# Designing a helical minibinder for a peanut BTB domain-containing protein

The site on this BTB domain-containing protein from Arachis hypogaea posed a problem of mixed chemistry. Its helices presented leucine, valine and aromatic side chains interspersed with charged and polar groups. A binder had to cover the greasy surface closely without stranding those polar groups away from both water and a partner.

Target sequence: MSIGSCQAFINYLYGVIEDEEFFKHRLELLHAANKYDICDLRDVCSESLAEDIDSSNVLERLQDSYLYQLPKLKLHCMQYLVKFGRIFDIKDDFDAFLQTVDKDLVIQLLGEVLSVWKGS

Starting 80-residue binder: PSLPEEVAAFAKRMAREISDREFEKLRPLFRKAVVLYREFLGYAEGSGSARNRRLARRTARQVRRVMRRISRELAKLKAQ

In silico complex, binder last:
Amino acid sequence: MSIGSCQAFINYLYGVIEDEEFFKHRLELLHAANKYDICDLRDVCSESLAEDIDSSNVLERLQDSYLYQLPKLKLHCMQYLVKFGRIFDIKDDFDAFLQTVDKDLVIQLLGEVLSVWKGS
Amino acid sequence: PSLPEEVAAFAKRMAREISDREFEKLRPLFRKAVVLYREFLGYAEGSGSARNRRLARRTARQVRRVMRRISRELAKLKAQ
């Protein structure tokens, strides 16, 4: 954890963190929230990360959502991926992702595509 | 049963039955299944054109074939 991210975490705990500081350190704050089991911080980080999903970050955030058990972030990443054409746009990255991710996530992608498809 | 129902049942069975070691041996087939199933959903949600219906049926056969292959290979691994 960098000095800047440690300061952001302290500022969060004392309720004085600025929006720019939070946004800059979202991923480190999420890691700290999981490490110290701080549910409110985990939820705020998850919501913020779900708001700006794009093709450059969706697979990393999907993996993080599984690792840190963030069901809302996972849902948004899955919704992003099942929209027409989006997996095609990142086909090589998605194929590589499927080669390395945990068994449970591959199986969930297979099984959960059904529920997102019907709910669209 | 519809293909989405078959895939959901297959995924639930795999989550219960497959070990990490067995999965790593079969990962390429699971990858193929995920990609093909996504293509099926794309055709099934697209326009109701005759072409899209044909492609959906063809892709569904491919998904079923891969799921059967995974089941056969898993049975072989478990017999070791």

All structures and outcomes here came from a structural model, so they are plausible predictions that no experiment has verified.

The binder met the site mainly through its first two helices, and each design was built on the running best and compared with it. Residues named below belong to the binder if numbered up to 46, and to the target from 78 onward.

## 1. R31K

R31, on the binder's second helix, lay against the target's L98 and Q99. With lysine there, predicted affinity was essentially unchanged, and the starting design remained the running best. K31 kept the L98 contact, hydrogen-bonded to Q99 and formed a salt bridge with D95. Either long, positive side chain apparently suited this partly polar spot.

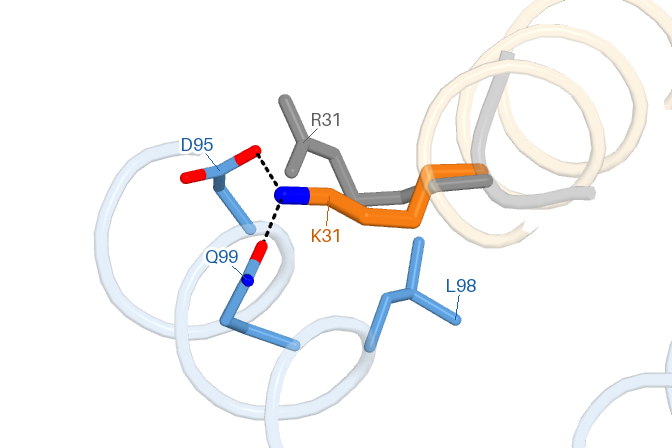
R31K beside the target's D95, L98 and Q99, with the old side chain in gray, the new one in orange and target residues in blue. Each close-up shows one of several predicted models, with close polar atoms joined by dashes; some don't hold up in repeat predictions, and the text doesn't count them.

## 2. F23M and G46E

F23, early in the second helix, rested on the target's K103 and V106, while the loop residue G46 had no lasting contact. Together the swaps were predicted to destabilize the complex severely, and both were dropped. The model could not place this binder reliably. Losing the rigid ring was a plausible cause, but the glutamate could also have contributed.

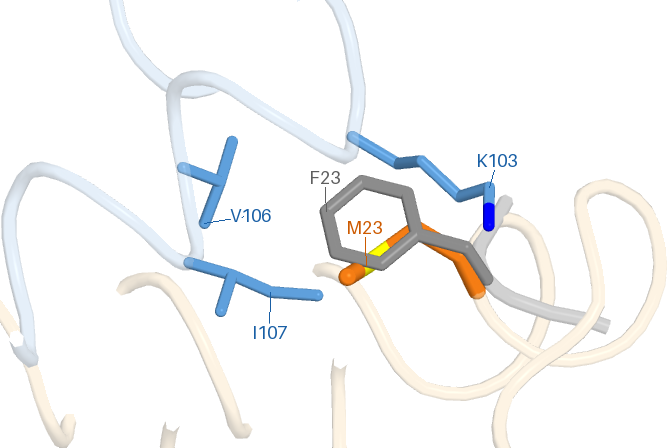
F23M with the target's K103, V106 and I107.

## 3. F23L

This design changed only F23, the ring lying against K103 and V106. Predicted binding was far weaker, again without a trustworthy binding arrangement, and phenylalanine stayed. Since leucine is also hydrophobic, the position probably needed more than grease. A broad, flat ring may have covered the valine and the lysine's carbon chain in a way that neither leucine nor methionine could.

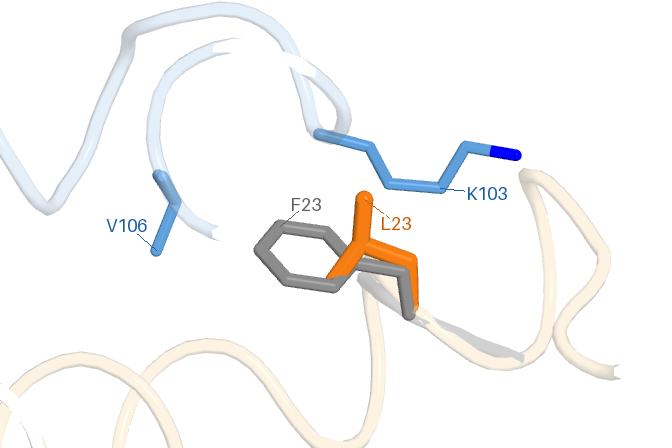
F23L, laid onto the earlier design's pose, with the target's K103 and V106.

## 4. M14Y and D20W

M14 in the first helix grazed the target's I107, and D20 in the second formed a salt bridge with K103. The doubly aromatic design underperformed badly in silico and was discarded. Its position on the target was too uncertain to read contacts from. Tryptophan necessarily removed the charge pair, and either ring might have crowded its neighbors, but the effects could not be separated.

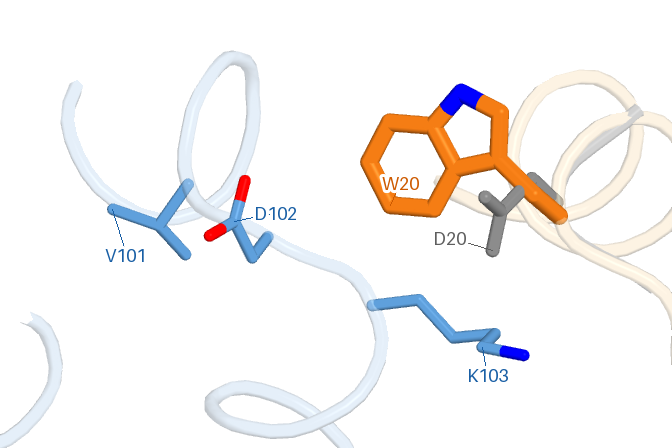
D20W, laid onto the earlier design's pose, with the target's V101, D102 and K103.

## 5. Y37F

Y37, on the second helix, sat against the target's L110 and V113. Removing its hydroxyl was expected to enhance affinity, and this design became the running best. F37 kept the same partners. Elsewhere, the binder's P4 reached W117, A11 reached L110 and R38 hydrogen-bonded to the L109 backbone, while I18 stopped leaning on K103. Phenylalanine probably suited this nonpolar patch because it spared the cost of partly burying a hydroxyl.

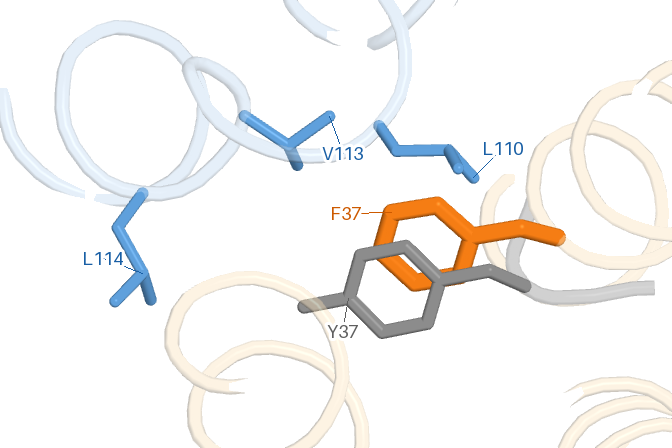
Y37F with the target's L110, V113 and L114.

## 6. V34A

V34, midway along the second helix, nestled among the target's F94, L98 and L110. Trimming it to alanine left predicted affinity much lower, so valine was retained. A34 only brushed those residues, and the binder's F37 lost L110, R38 lost its bond to L109, and L41 lost V113. In this background, the smaller side chain seemed to loosen a whole stretch of helix.

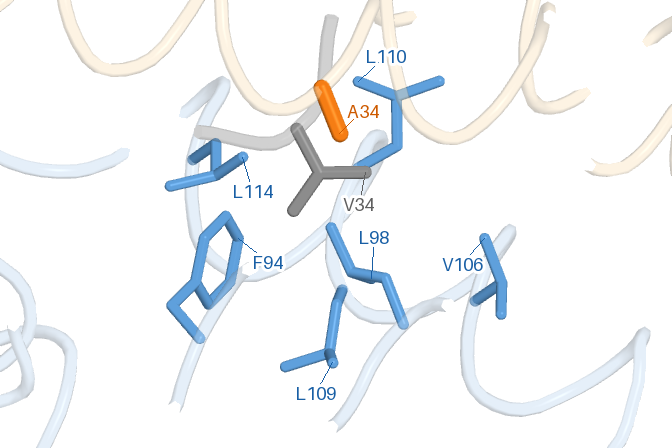
V34A among the target's F94, L98, V106, L109, L110 and L114.

## 7. E45I

E45, at the far end of the second helix, touched the target's K83 and hydrogen-bonded to the F84 backbone. The isoleucine swap was expected to reduce affinity and was not kept. I45 settled against W117 instead, and the bond from the binder's R38 to L109 disappeared. The new hydrophobic contact apparently did not repay the lost polar interactions.

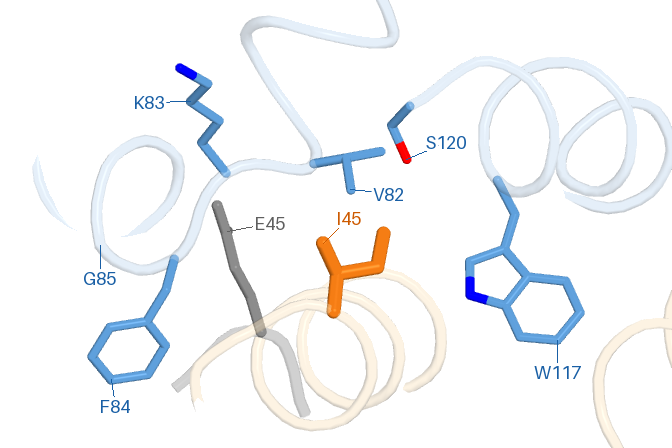
E45I with the target's K83, F84, W117 and neighboring residues.

## 8. R38I and G46N

R38 on the second helix lay against the target's I87 and hydrogen-bonded to the L109 backbone, whereas G46 in the loop had no regular partner. This pair was predicted to stabilize the complex, and both swaps joined Y37F in the running best.

I38 contacted I87 and F94, and N46 touched F84. The binder's V34 also gained L109, while A44 and the backbone of L41 engaged W117. Removing a charge from hydrophobic surroundings was an attractive explanation, although neither swap was tested alone.

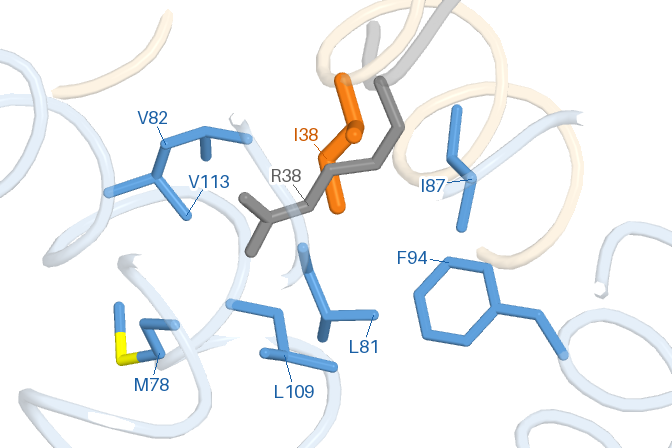
R38I with the target's I87, F94, L109 and surrounding residues.

## 9. S2G and A11V

S2, near the binder's N terminus, made no consistent contact, and A11 on the first helix touched the target's L110. Predicted binding was much weaker with both swaps, and neither was carried forward. G2 remained unengaged, while V11 touched L110 and G111. These contacts did not explain the loss. Crowding by valine and extra flexibility from glycine were both possible.

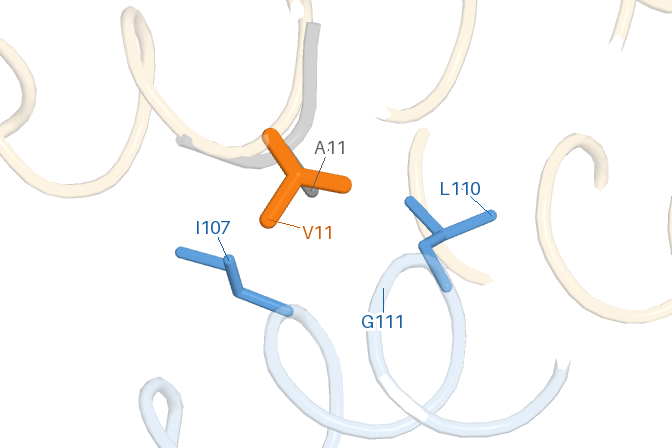
A11V with the target's I107, L110 and G111.

## 10. V34A

The alanine swap recurred in a binder now carrying I38 and N46, where V34 contacted the target's F94, L98, L109 and L110. This time predicted affinity hardly moved, and the running best kept its valine. A34 again made only glancing contacts. The binder's P4 lost L114, and F10 and F37 lost L110, while V35 gained D95. The contacts gave no clear reason for the tolerance, but comparison with design 6 suggested that the cost of a smaller side chain depended on the surrounding interface.

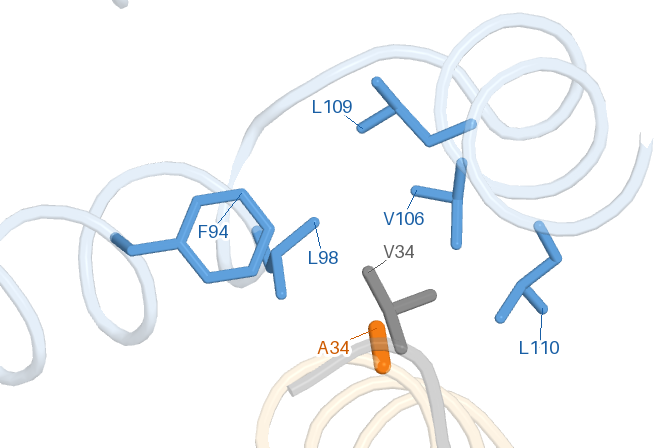
V34A with the target's F94, L98, V106, L109 and L110.

## 11. E45R

In the running best, E45 now only skimmed the target's V82, K83, F84 and W117. The charge-reversed design performed about equally in silico, so glutamate stayed. R45 lay along W117 and hydrogen-bonded to its backbone and to S120. Taken with the isoleucine result, this suggested that a long polar side chain mattered more here than the sign of its charge, though the backgrounds differed.

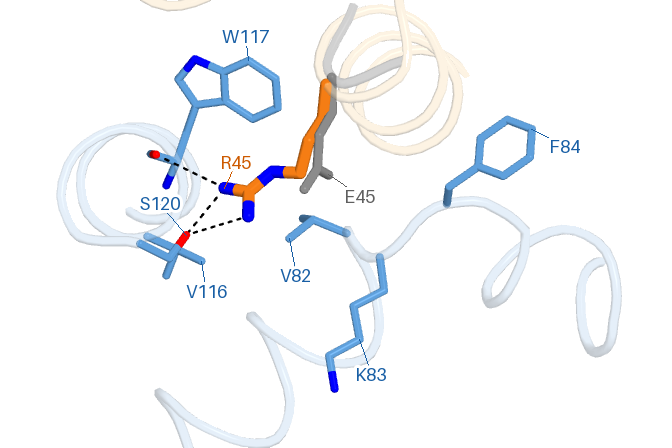
E45R with the target's K83, F84, W117, S120 and neighboring residues.

## 12. R27V

R27, on the second helix, rested on the target's Q99 and hydrogen-bonded to the backbone of L98, Q99 and V101. Valine here was expected to reduce affinity sharply and was rejected. No dependable complex emerged. Arginine can donate hydrogen bonds to the carbonyls exposed where a helix ends, and a short hydrocarbon side chain presumably left that role unfilled.

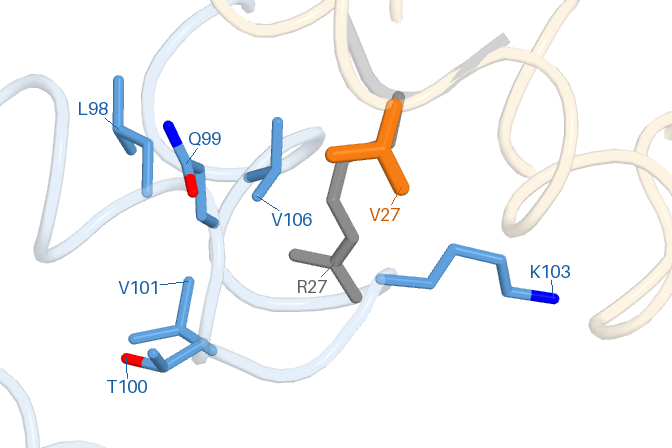
R27V with the target's L98, Q99, T100, V101, K103 and V106.

## 13. E5S

E5, near the start of the first helix, had only a fleeting contact with the target's L114. Serine left predicted binding much as it was, and the running best stood. S5 found no steady partner, consistent with a peripheral position that contributed little.

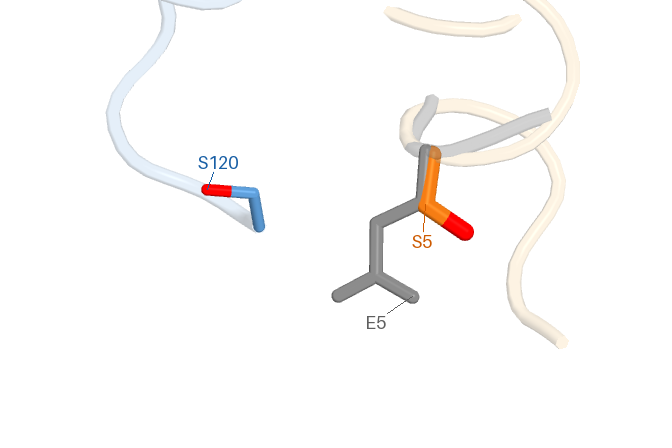
E5S with the target's S120.

## 14. R27Y and N46S

R27 bonded to the target backbone at L98, Q99 and V101, and the loop residue N46 touched F84. With both replaced, predicted affinity was far lower, and the design was set aside. The model again found no convincing placement. A tyrosine hydroxyl probably could not reproduce arginine's spread of hydrogen bonds, in keeping with the valine result, but serine's share remained unknown.

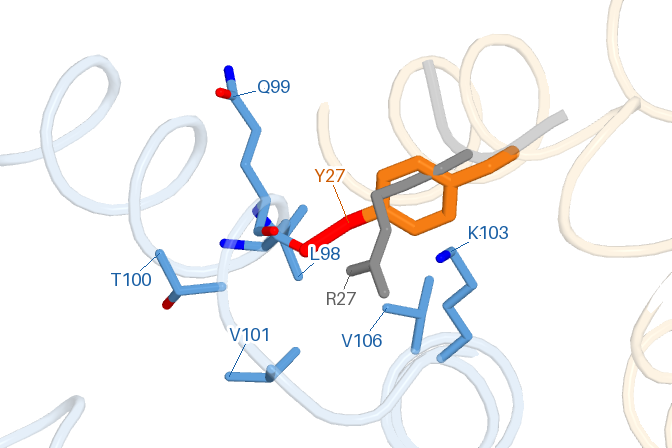
R27Y with the target's L98, Q99, T100, V101, K103 and V106.

## 15. I38Y

I38, on the second helix, contacted the target's I87 and F94. The tyrosine design outperformed it by a wide margin in silico and became the running best.

Y38 kept both partners, reached L81, V82, L109 and V113, and hydrogen-bonded to the L109 backbone. Tyrosine seemed to combine isoleucine's hydrophobic character with the original arginine's polar reach, filling the pocket while finding a hydrogen-bond partner. Among other shifts, the binder's E39 gained K91, and V35 traded F94 for D95.

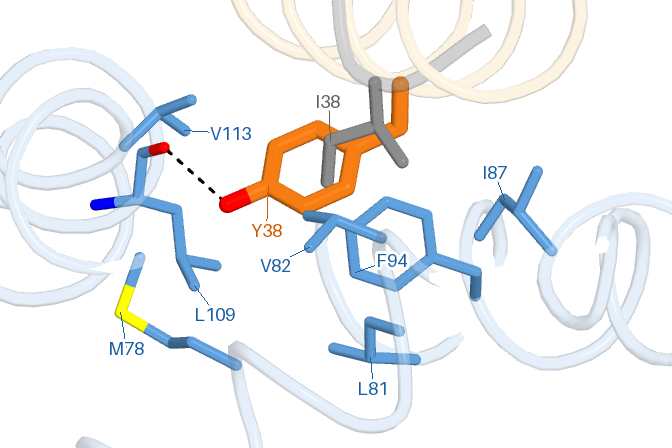
I38Y among the target's M78, L81, V82, I87, F94, L109 and V113.

## 16. S19D

S19, in the loop between the first two helices, made slight contact with the target's K103. Aspartate was predicted neither to stabilize nor to destabilize the complex appreciably, and it was not adopted. D19 stayed at the lysine's fringe without forming a salt bridge, and the backbone bond from the binder's I18 to K103 was lost. Merely placing an opposite charge nearby appeared to be insufficient.

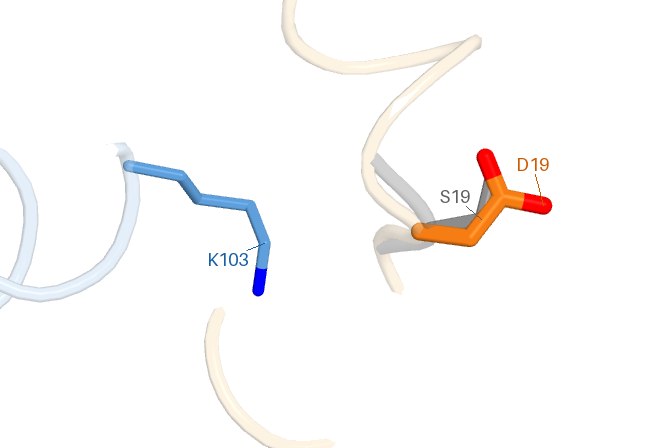
S19D beside the target's K103.

## 17. R27I

R27 still lay against Q99 and bonded to the target backbone at L98, Q99 and V101. Predicted binding was weaker with isoleucine, so arginine remained. I27 held no persistent contact, although the binder's F30 gained V106. Like the other replacements here, it lacked arginine's hydrogen-bonding head. The loss was milder than with valine, perhaps because Y38 now helped hold the complex together.

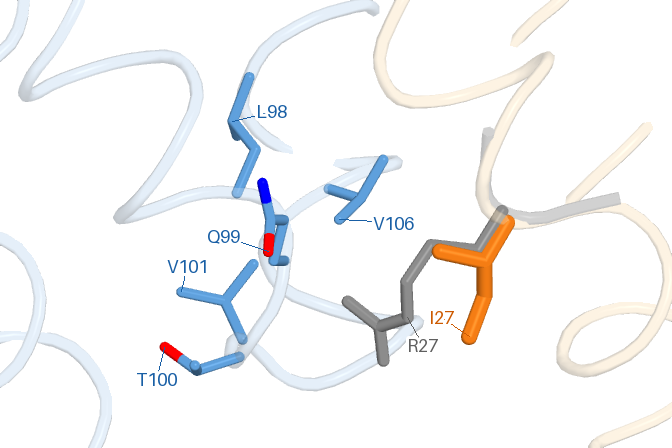
R27I with the target's L98, Q99, T100, V101 and V106.

## 18. A15V and R31N

A15 on the first helix brushed the target's I107. R31 lay against L98 and Q99 and engaged D95 through a salt bridge and a backbone hydrogen bond. The two swaps left predicted affinity about level, and neither was kept. V15 still only grazed I107, while N31 touched L98 and bonded to its backbone. The D95 salt bridge therefore looked dispensable, unless valine had masked its loss.

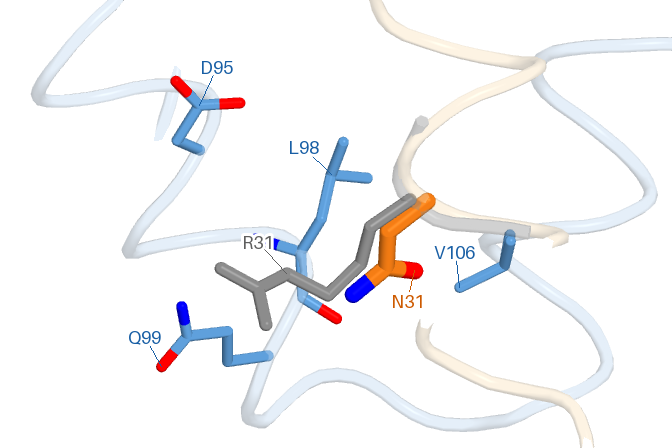
R31N with the target's D95, L98, Q99 and V106.

## The final design and what the target wants

The best design overall was design 15, which differed from the start by Y37F, R38Y and G46N. Its predicted binding was far stronger than the starting binder's, and its interface was modelled with confidence.

Final sequence: PSLPEEVAAFAKRMAREISDREFEKLRPLFRKAVVLFYEFLGYAENSGSARNRRLARRTARQVRRVMRRISRELAKLKAQ

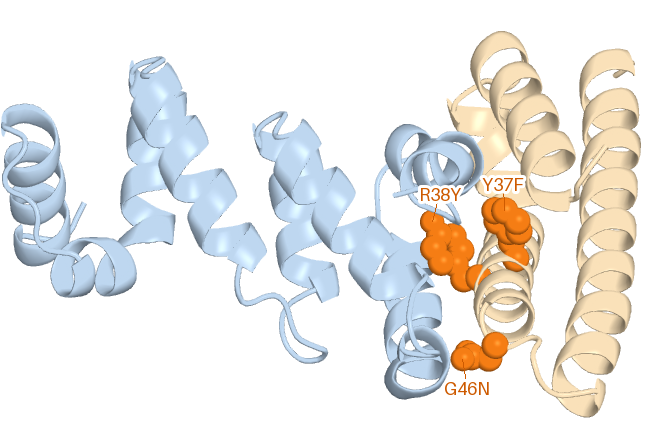
The final complex, with the target in pale blue, the binder in pale orange and side chains that differ from the start as orange spheres.

The predictions favored a hydrophobic face on the binder's second helix, held by well-placed polar bonds. They preferred tyrosine at 38, filling the pocket around the target's I87 and F94 and bonding to the L109 backbone, and phenylalanine at 37 against L110 and V113. Valine was the safer choice at 34, where alanine was tolerated in only one of two backgrounds. The binder's L41 and the first-helix residues P4, V7, F10 and A11 extended the nonpolar cover, though their individual contributions were not isolated.

Toward the other end of the site, the model favored phenylalanine at 23 against the target's K103 and V106, and arginine at 27 for the backbone of L98, Q99 and V101. The salt bridge from the binder's D20 to K103 looked prudent to keep, although it was only ever removed alongside another swap.

Binder positions 5, 19 and 31 accepted the polar alternatives tried, and 45 tolerated either charge. The predictions argued against aliphatic replacements at 23, 27 and 45, and suggested caution with added bulk at 11 and 14, where the evidence came only from paired swaps.